# Design review of an antibody Fv against a DUF3024 protein

The starting design was an antibody Fv modelled against a DUF3024 domain-containing protein from Actinomycetota. All structures and shifts in binding came from computation, not experiment.

Target: MPVPPERLKERIAYIVNHHGTQHRPRLEEVTITWRGSFGYLIAWDGFLPGMNEQIKLCRIEYLGDDEEWGFAIYDPATETYVPSQLTTGRDTGHPTEAFDTAAIIHLADYTA

Starting design: VH: QVQLVQSGAEVKKPGASVKVSCKAFGYTFTGRDMHWVRQAPGQGLEWVGWITPYDGGTNYAQKFQGRVTMTRDTSISTAYMELSRLRSDDTAVYYCARTDRPFGTLRIWGQGTMVTVSS VL: DIQMTQSPSSVSASVGDRVTIACRASESVLLAYNWYQQRPGKAPQLLIYAISFLASGVPSRFSGSGSGTDFTLTINSLQPEDFATYYCQQFLSKRWTFGGGTKLEIK

Folding the sequences together gives this model.
């Protein structure tokens, strides 16, 4: 199982945070927690007082290609990550596409 | 426990206005968006709009633009929906409903408020 | 606004039957659509979100499937409590819409 290099992790985290906070300005931050080949995207609500909670979005999987990552969406009912298609209909894509797909479901109230 | 309690039934004449209230209990009122959905007798669900209680921002269904106003009073955790220039086809049960996880869903509903418009 | 068209408007079925209800969006709603169940005299309840994910407490006899414009709700082995009206709903746009409803009646 390939593990993403540290410089790639830093670049992806920056890109996803920038992308997420621009498209959902109610968010304070989008972060990624890395475990092995997996990155876990989490949105942080800093806009609504009293709602300082993390919003689990999705899991991305590094496959050895900087531009094509696996995707699984967070299911709050089961508290698991479920492999799913991106909005493109593909099973893999860029981490910003993963964010956009998960945001449709998990951040509907955060659209500009 | 989370609960939404709405104001009582209203009977109005055509051309009048109605203001329905929805008081929230058991959560931080400013922390979730509030939606309004109506249902005419024997008919389906119709989305009216939403309000973000924190800043008062709103979004209304196109057919209600210019006739509906959604407001809130954060000091008493209450959302309001006012519908003006009432017509007989506005007769419906009006629900408030709060979003929950996932945020594109309506999981907590008020009991509904019957608004009857008749001459 | 995005139109949601449900078919059929009503279905008559027996306990134990398998029923399929369809919903079509006027344009792609991607993953942004849900199903609600409404029993007579009650507020609607979330049933399925994001095409196929069961809401908490929903029995496994319910399933959802579909693409960005066409999707279905399937109920396997109907139970007496499943006789209700079912609504699809999209939330892709900031103007949400519901389908017209499908009433499931006992035969």
């Amino acid at each position: 199982m390939p593990v993403p290099p540290e410089r790639l992790k830093e670049r992806i985290a920056y890109i996803v945070n920038h992308h997420g906070t621009q498209h959902r300005p109610r968010l304070e931050e989008v972060t990624i927690t890395w475990r092995g080949s997996f990155g876990y995207l989490i949105a942080w609500d800093g806009f609504l007082p009293g709602m300082n909670e993390q919003i689990k979005l999705c899991r991305i999987e590094y496959l050895g290609d900087d531009e094509e990552w696996g995707f699984a969406i967070y299911d709050p009912a089961t508290e698991t990550y479920v492999p799913s298609q991106l909005t493109t209909g593909r099973d893999t894509g860029h981490p910003t596409e993963a964010f956009d797909t998960a945001a449709i479901i998990h951040l509907a109230d955060y659209t500009a | 426990q989370v609960q939404l309690v709405q104001s009582g039934a209203e009977v109005k004449k055509p051309g009048a206005s109605v203001k329905v209230s929805c008081k929230a209990f058991g959560y931080t009122f400013t922390g979730r968006d509030m939606h309004w959905v109506r249902q005419a007798p024997g008919q389906g669900l119709e989305w009216v709009g939403w309000i973000t209680p924190y800043d008062g921002g709103t979004n209304y269904a196109q057919k209600f633009q210019g006739r509906v106003t959604m407001t809130r009073d954060t000091s008493i955790s209450t959302a309001y929906m006012e519908l003006s220039r009432l017509r007989s086809d506005d007769t419906a049960v009006y629900y408030c409903a709060r979003t929950d996880r996932p945020f594109g869903t309506l999981r907590i509903w008020g009991q509904g408020t019957m608004v009857t418009v008749s001459s | 606004d995005i139109q949601m068209t449900q078919s059929p408007s009503s279905v008559s079925a027996s306990v134990g039957d398998r029923v399929t209800i369809a919903c079509r969006a006027s344009e792609s709603v991607l993953l942004a659509y849900n199903w609600y169940q409404q029993r007579p005299g009650k507020a609607p309840q979330l049933l399925i979100y994001a095409i196929s994910f069961l809401a908490s407490g929903v029995p496994s006899r319910f399933s959802g499937s579909g693409s960005g414009t066409d999707f279905t709700l399937t109920i396997n082995s109907l139970q007496p409590e499943d006789f209700a009206t079912y609504y699809c709903q999209q939330f892709l746009s900031k103007r949400w819409t519901f389908g017209g409803g499908t009433k499931l009646e006992i035969k």

Binder residues carry H: for the heavy chain or L: for the light chain, and target residues have no prefix. Numbering is sequential along each chain.

In CDR-H3, H:Arg101 formed a salt bridge with Glu53, H:Pro102 rested on Ile105, and H:Phe103 lay between Ile55 and the stretch from His106 to Tyr110. H:Arg32 also paired with Glu53, while H:Asp33 paired with Arg26 and sat near Asp109. The light chain covered the helical residues Ile104 and Ile105 and reached the strand residues Ile73, Asp75 and Val82.

## 1. H:Phe103 to histidine

Changing H:phenylalanine 103 to histidine weakened predicted binding relative to the starting design. The phenyl ring had contacted Ile55, His106, Asp109 and Tyr110. The more polar imidazole may have given up that packing without compensation, but the variant could not be placed reliably.

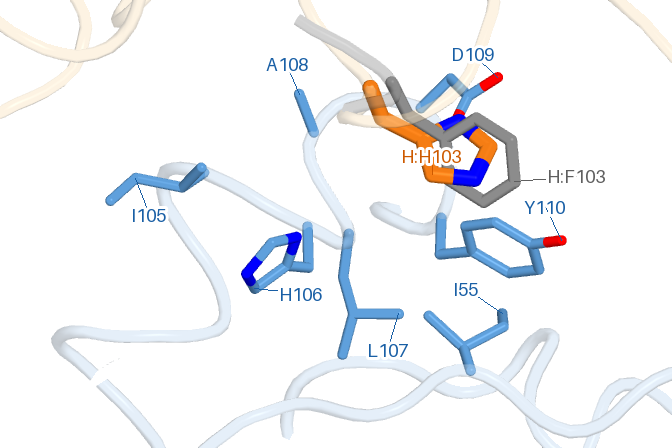
H:phenylalanine 103 (gray) to histidine (orange), with target residues including Ile55, His106, Asp109 and Tyr110 in blue. Throughout, dashed lines are the polar contacts of just the one model drawn; some don't hold up in repeat predictions, and the text doesn't count them.

## 2. H:Arg101 to serine

With H:arginine 101 changed to serine, the design ranked far lower than the start. Besides its salt bridge to Glu53, the arginine had touched Ile55 and hydrogen-bonded to the Gln54 backbone. No dependable pose emerged, but serine lacks both charge and reach, and probably nothing here replaced them.

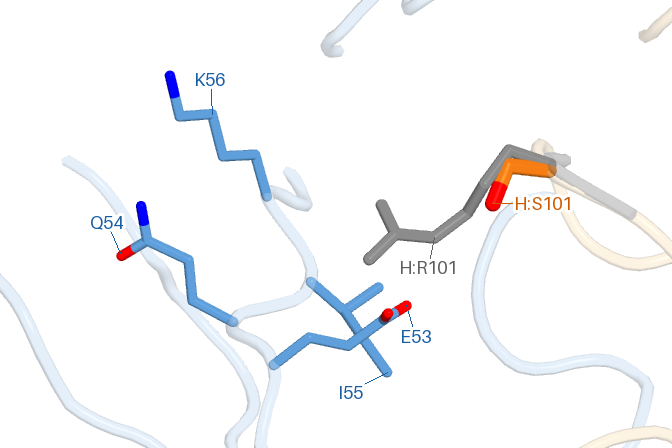
H:arginine 101 to serine, overlaid on the earlier pose beside target Glu53, Gln54 and Ile55.

## 3. H:Arg101 to glycine and H:Phe103 to serine

Changing H:arginine 101 to glycine and H:phenylalanine 103 to serine was predicted to be severely damaging. Together they removed a salt bridge to Glu53 and the aromatic packing around Ile55 and Tyr110. The new geometry was uncertain, and this step alone could not apportion the loss.

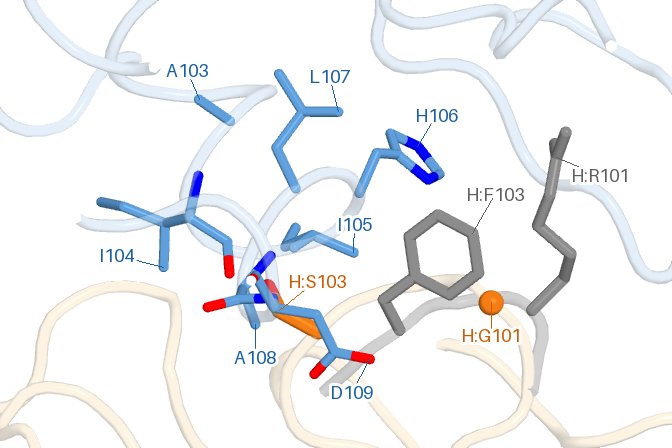
H:arginine 101 to glycine and H:phenylalanine 103 to serine, overlaid on the earlier pose with target Ala103 through Asp109.

## 4. L:Ala50 to isoleucine

The change of L:alanine 50 to isoleucine sharply decreased predicted affinity. This CDR-L2 methyl group had sat against Ile105. A larger, branched side chain plausibly crowded the target helix, though no trustworthy structure was available to show it.

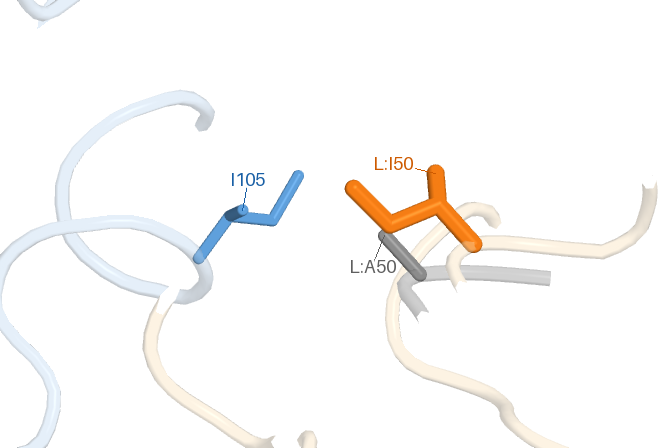
L:alanine 50 to isoleucine beside target Ile105.

## 5. L:Ala32 to phenylalanine

When L:alanine 32 was changed to phenylalanine, the modelled interface deteriorated greatly. The alanine, in CDR-L1, had only grazed Ile104. The ring's position was unresolved, but the result suggested that a light contact did not mean spare room.

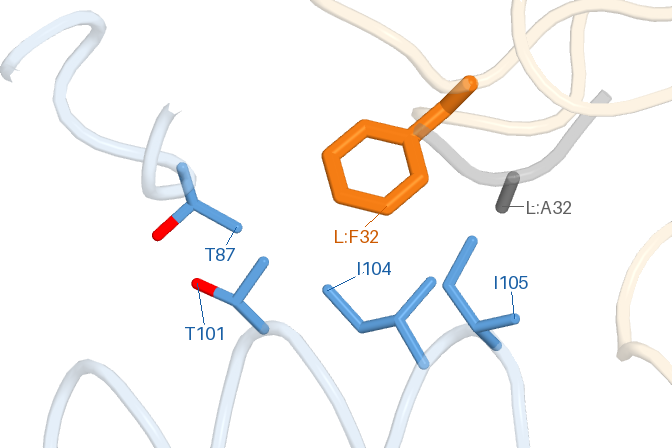
L:alanine 32 to phenylalanine with target Thr87, Thr101, Ile104 and Ile105.

## 6. H:Thr30 to tryptophan

Changing H:threonine 30 to tryptophan ranked lower, leaving the starting design as the current lead. The threonine had made glancing contact with Leu48 in a target loop. The variant had no clear binding arrangement, so poor accommodation of the bulky indole remained a conjecture.

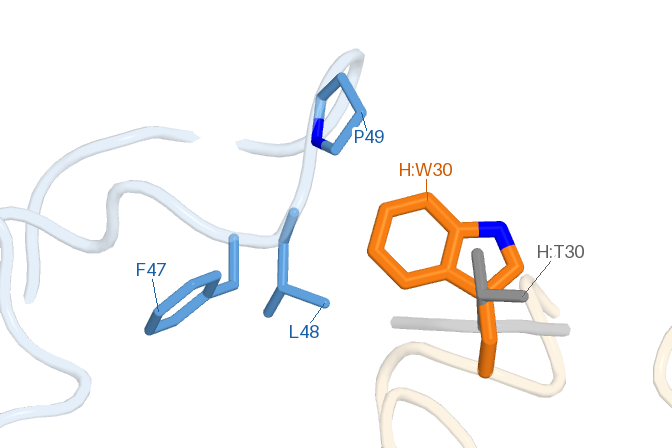
H:threonine 30 to tryptophan near target Phe47, Leu48 and Pro49.

## 7. H:Phe103 to serine

On its own, changing H:phenylalanine 103 to serine strengthened predicted binding, and this variant became the current lead. Ring packing gave way to hydrogen bonds with the target backbone from Ile105 to Ala108, including a main-chain bond to Ile105. These apparently outweighed the lost packing and the loss of H:Arg101's bond to Gln54. Helix ends expose backbone groups, which serine may have approached more easily than a rigid ring could. The result also implicated the glycine in step 3.

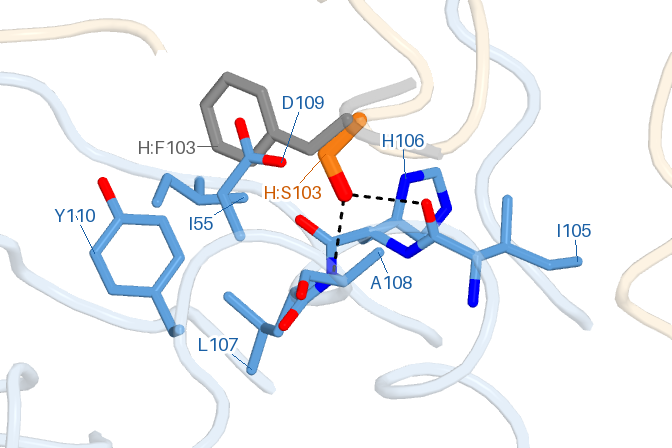
H:phenylalanine 103 to serine with target Ile55 and Ile105 through Tyr110.

## 8. H:Thr52 to aspartate

Changing H:threonine 52 to aspartate made predicted binding much weaker than in the current lead. The threonine had brushed Arg26, but the variant gave no credible model of a new salt bridge. Added negative charge may have been unwelcome in a region already holding H:Asp33 and the target's Asp109.

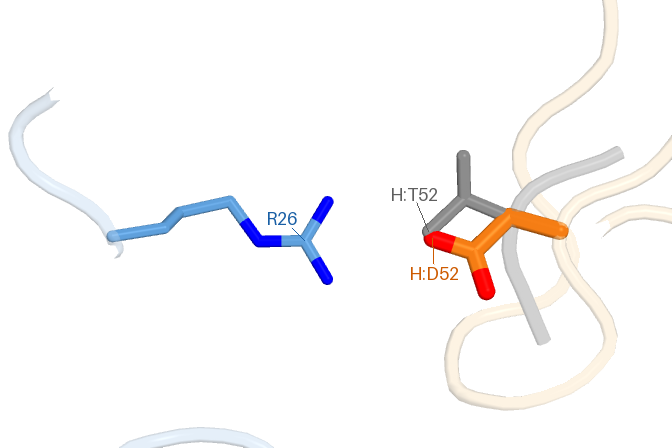
H:threonine 52 to aspartate beside target Arg26.

## 9. L:Phe53 to glutamine and L:Lys94 to threonine

This step changed L:phenylalanine 53 to glutamine and L:lysine 94 to threonine, and ranked far lower. The ring had covered hydrophobic Ile73 and Val82, while the lysine had hydrogen-bonded to the Ala112 backbone. Either loss could have mattered, and neither replacement could be located with confidence.

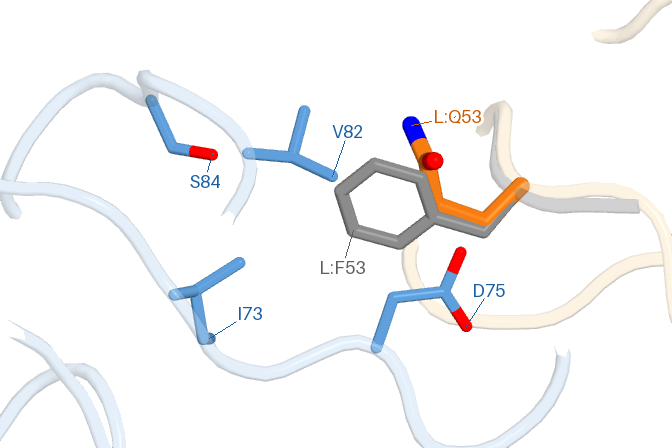
L:phenylalanine 53 to glutamine, overlaid on the earlier pose with target Ile73, Asp75, Val82 and Ser84.

## 10. L:Lys94 to leucine

Changing only L:lysine 94 to leucine was predicted to be highly damaging. Leucine's side chain cannot supply a hydrogen bond to Ala112, the last residue of the target chain. Although the pose was uncertain, this suggested that the lysine mattered and may have contributed to the loss in step 9.

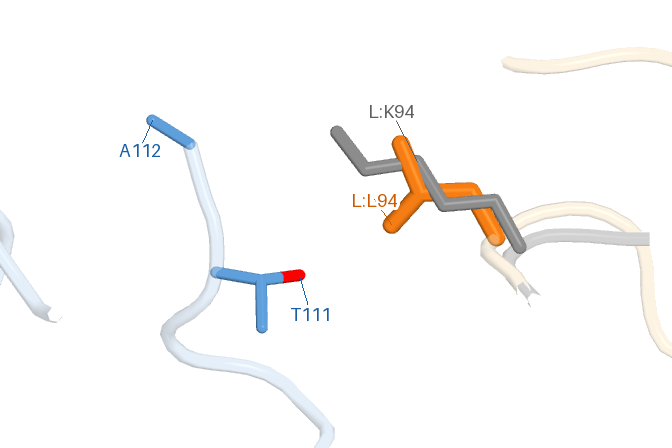
L:lysine 94 to leucine near target Thr111 and Ala112.

## 11. H:Asp33 to asparagine

With H:aspartate 33 changed to asparagine, predicted affinity increased greatly, and the change joined H:Ser103 in the current lead. The aspartate had held a negative charge close to Asp109. Asparagine, similar in size but neutral, lay against Asp109 and made hydrogen bonds to it, including through the backbone. Replacing repulsion with bonding probably explained the gain.

CDR-H3 adjusted too. H:Ser103 exchanged side-chain bonds to the Ile105 and Leu107 backbone for bonding to that of Asp109, and H:Gly104 gained a main-chain bond with Ile105.

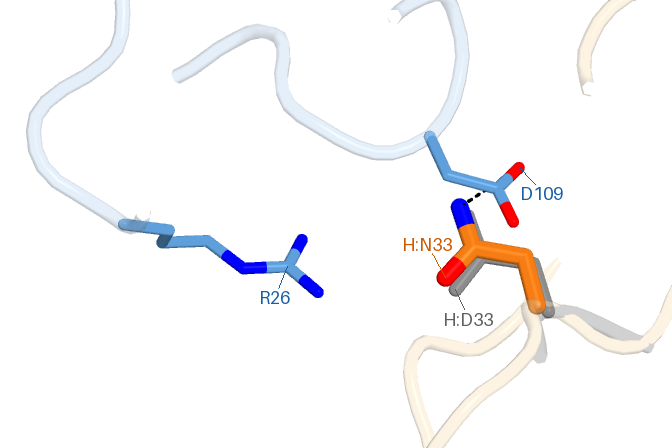
H:aspartate 33 to asparagine with target Arg26 and Asp109.

## 12. H:Arg101 to glycine

Changing H:arginine 101 to glycine in this background weakened predicted binding. The arginine had paired with Glu53 and leaned on Pro76, whereas glycine made no lasting contact. H:Pro102 also lost its packing against Ile105 and His106, perhaps because the loop became more flexible. A new contact between L:Tyr49 and Ile105 evidently did not compensate.

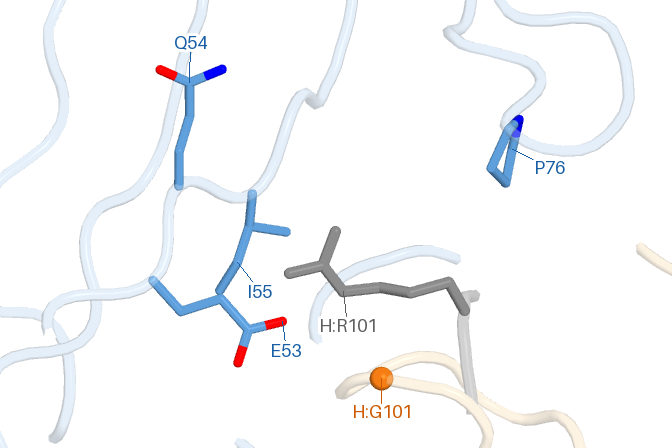
H:arginine 101 to glycine with target Glu53, Gln54, Ile55 and Pro76.

## 13. H:Asn33 to tyrosine and L:Phe91 to valine

After H:asparagine 33 was changed to tyrosine and L:phenylalanine 91 to valine, the modelled interface deteriorated. Tyrosine still touched Asp109 and bonded to its backbone, but no longer to its side chain. The shorter valine lost the ring's contacts with Ile105 and Ala108. H:Tyr54 gained contact with Arg26, and L:Leu92 with Ile104, but the net cost could not be assigned to either change.

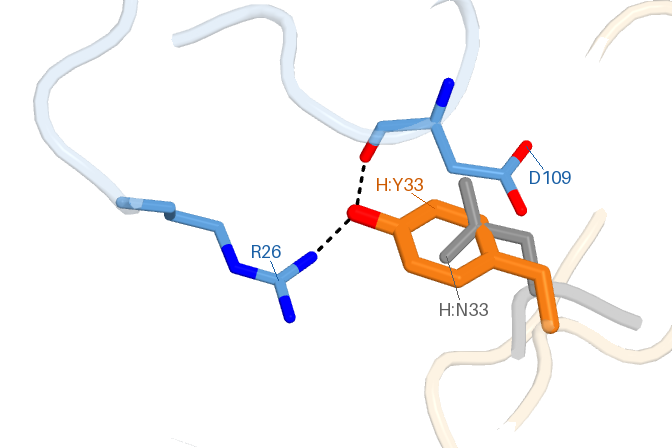
H:asparagine 33 to tyrosine with target Arg26 and Asp109.

## 14. H:Thr30 to glutamate

Changing H:threonine 30 to glutamate was predicted to be tolerated, ranking about level with the current lead, and was not carried forward. Glutamate made fuller contact with Leu48, and H:Thr28 reached Met51, without evident benefit. This position seemed to accept a flexible polar side chain more readily than tryptophan.

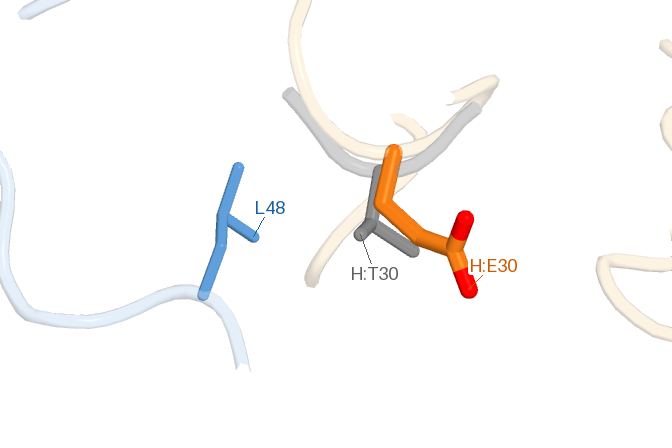
H:threonine 30 to glutamate beside target Leu48.

## 15. H:Arg101 to serine and H:Ser103 to arginine

Changing H:arginine 101 to serine and H:serine 103 to arginine was predicted to be advantageous, and both entered the current lead. H:Ser101 kept the Pro76 contact but gave up Glu53. H:Arg103 formed salt bridges with Glu53 and Asp109, retained the main-chain bond to Ile105, and lay against His106, Ala108 and Tyr110. The new arginine plausibly took over the old one's role, which would explain the contrast with step 2, although neither change was isolated in this background.

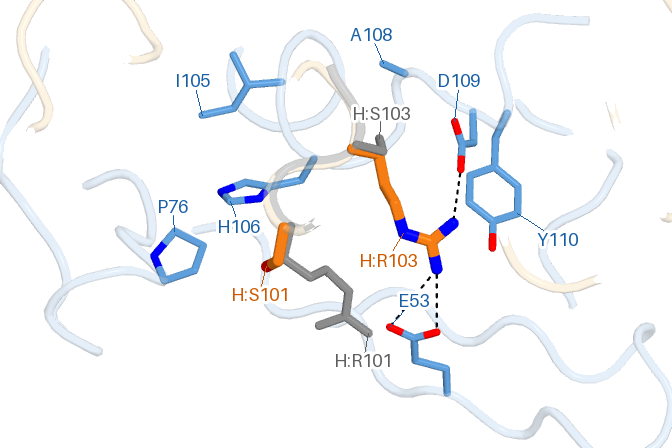
H:arginine 101 to serine and H:serine 103 to arginine with target residues including Glu53, Pro76, Asp109 and Tyr110.

## The final design and what the predictions favored

The step 15 variant was best overall and ranked far higher than the start, with a confidently modelled interface. It differed from the start by H:Asn33, H:Ser101 and H:Arg103.

Final design: VH: QVQLVQSGAEVKKPGASVKVSCKAFGYTFTGRNMHWVRQAPGQGLEWVGWITPYDGGTNYAQKFQGRVTMTRDTSISTAYMELSRLRSDDTAVYYCARTDSPRGTLRIWGQGTMVTVSS VL: DIQMTQSPSSVSASVGDRVTIACRASESVLLAYNWYQQRPGKAPQLLIYAISFLASGVPSRFSGSGSGTDFTLTINSLQPEDFATYYCQQFLSKRWTFGGGTKLEIK

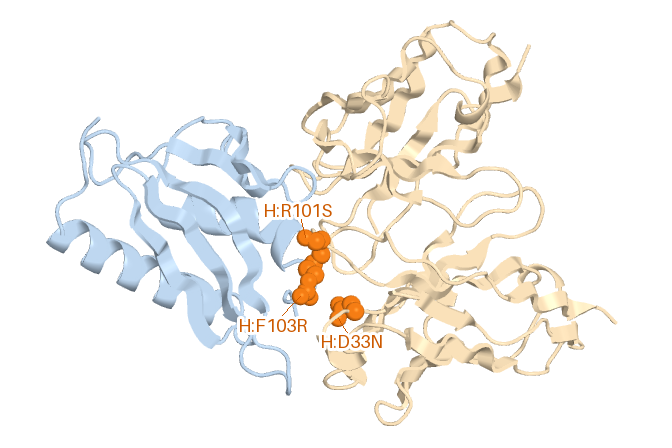
The final complex, with the target pale blue, the binder pale orange and side chains differing from the start as orange spheres.

On the target's hydrophobic surface, the predictions favored the existing light chain: L:Leu30, L:Leu31, L:Phe91 and L:Leu92 around Ile104 and Ile105, and L:Phe53 over Ile73 and Val82, though none was varied alone. They also favored keeping alanine at L:32 and L:50 and lysine at L:94.

At the acidic patch, they favored a neutral amide at H:33, bonding to Asp109 alongside H:Thr99, and a CDR-H3 arginine joining H:Arg32 at Glu53. The best arrangement put that arginine at H:103, within reach of both acids, with serine at H:101 and the loop backbone bonded to Ile105. They disfavored aspartate at H:33 or H:52, histidine at H:103, glycine at H:101, tryptophan at H:30, added light-chain bulk against the helix, and removal of H:Arg101 without a replacement partner for Glu53.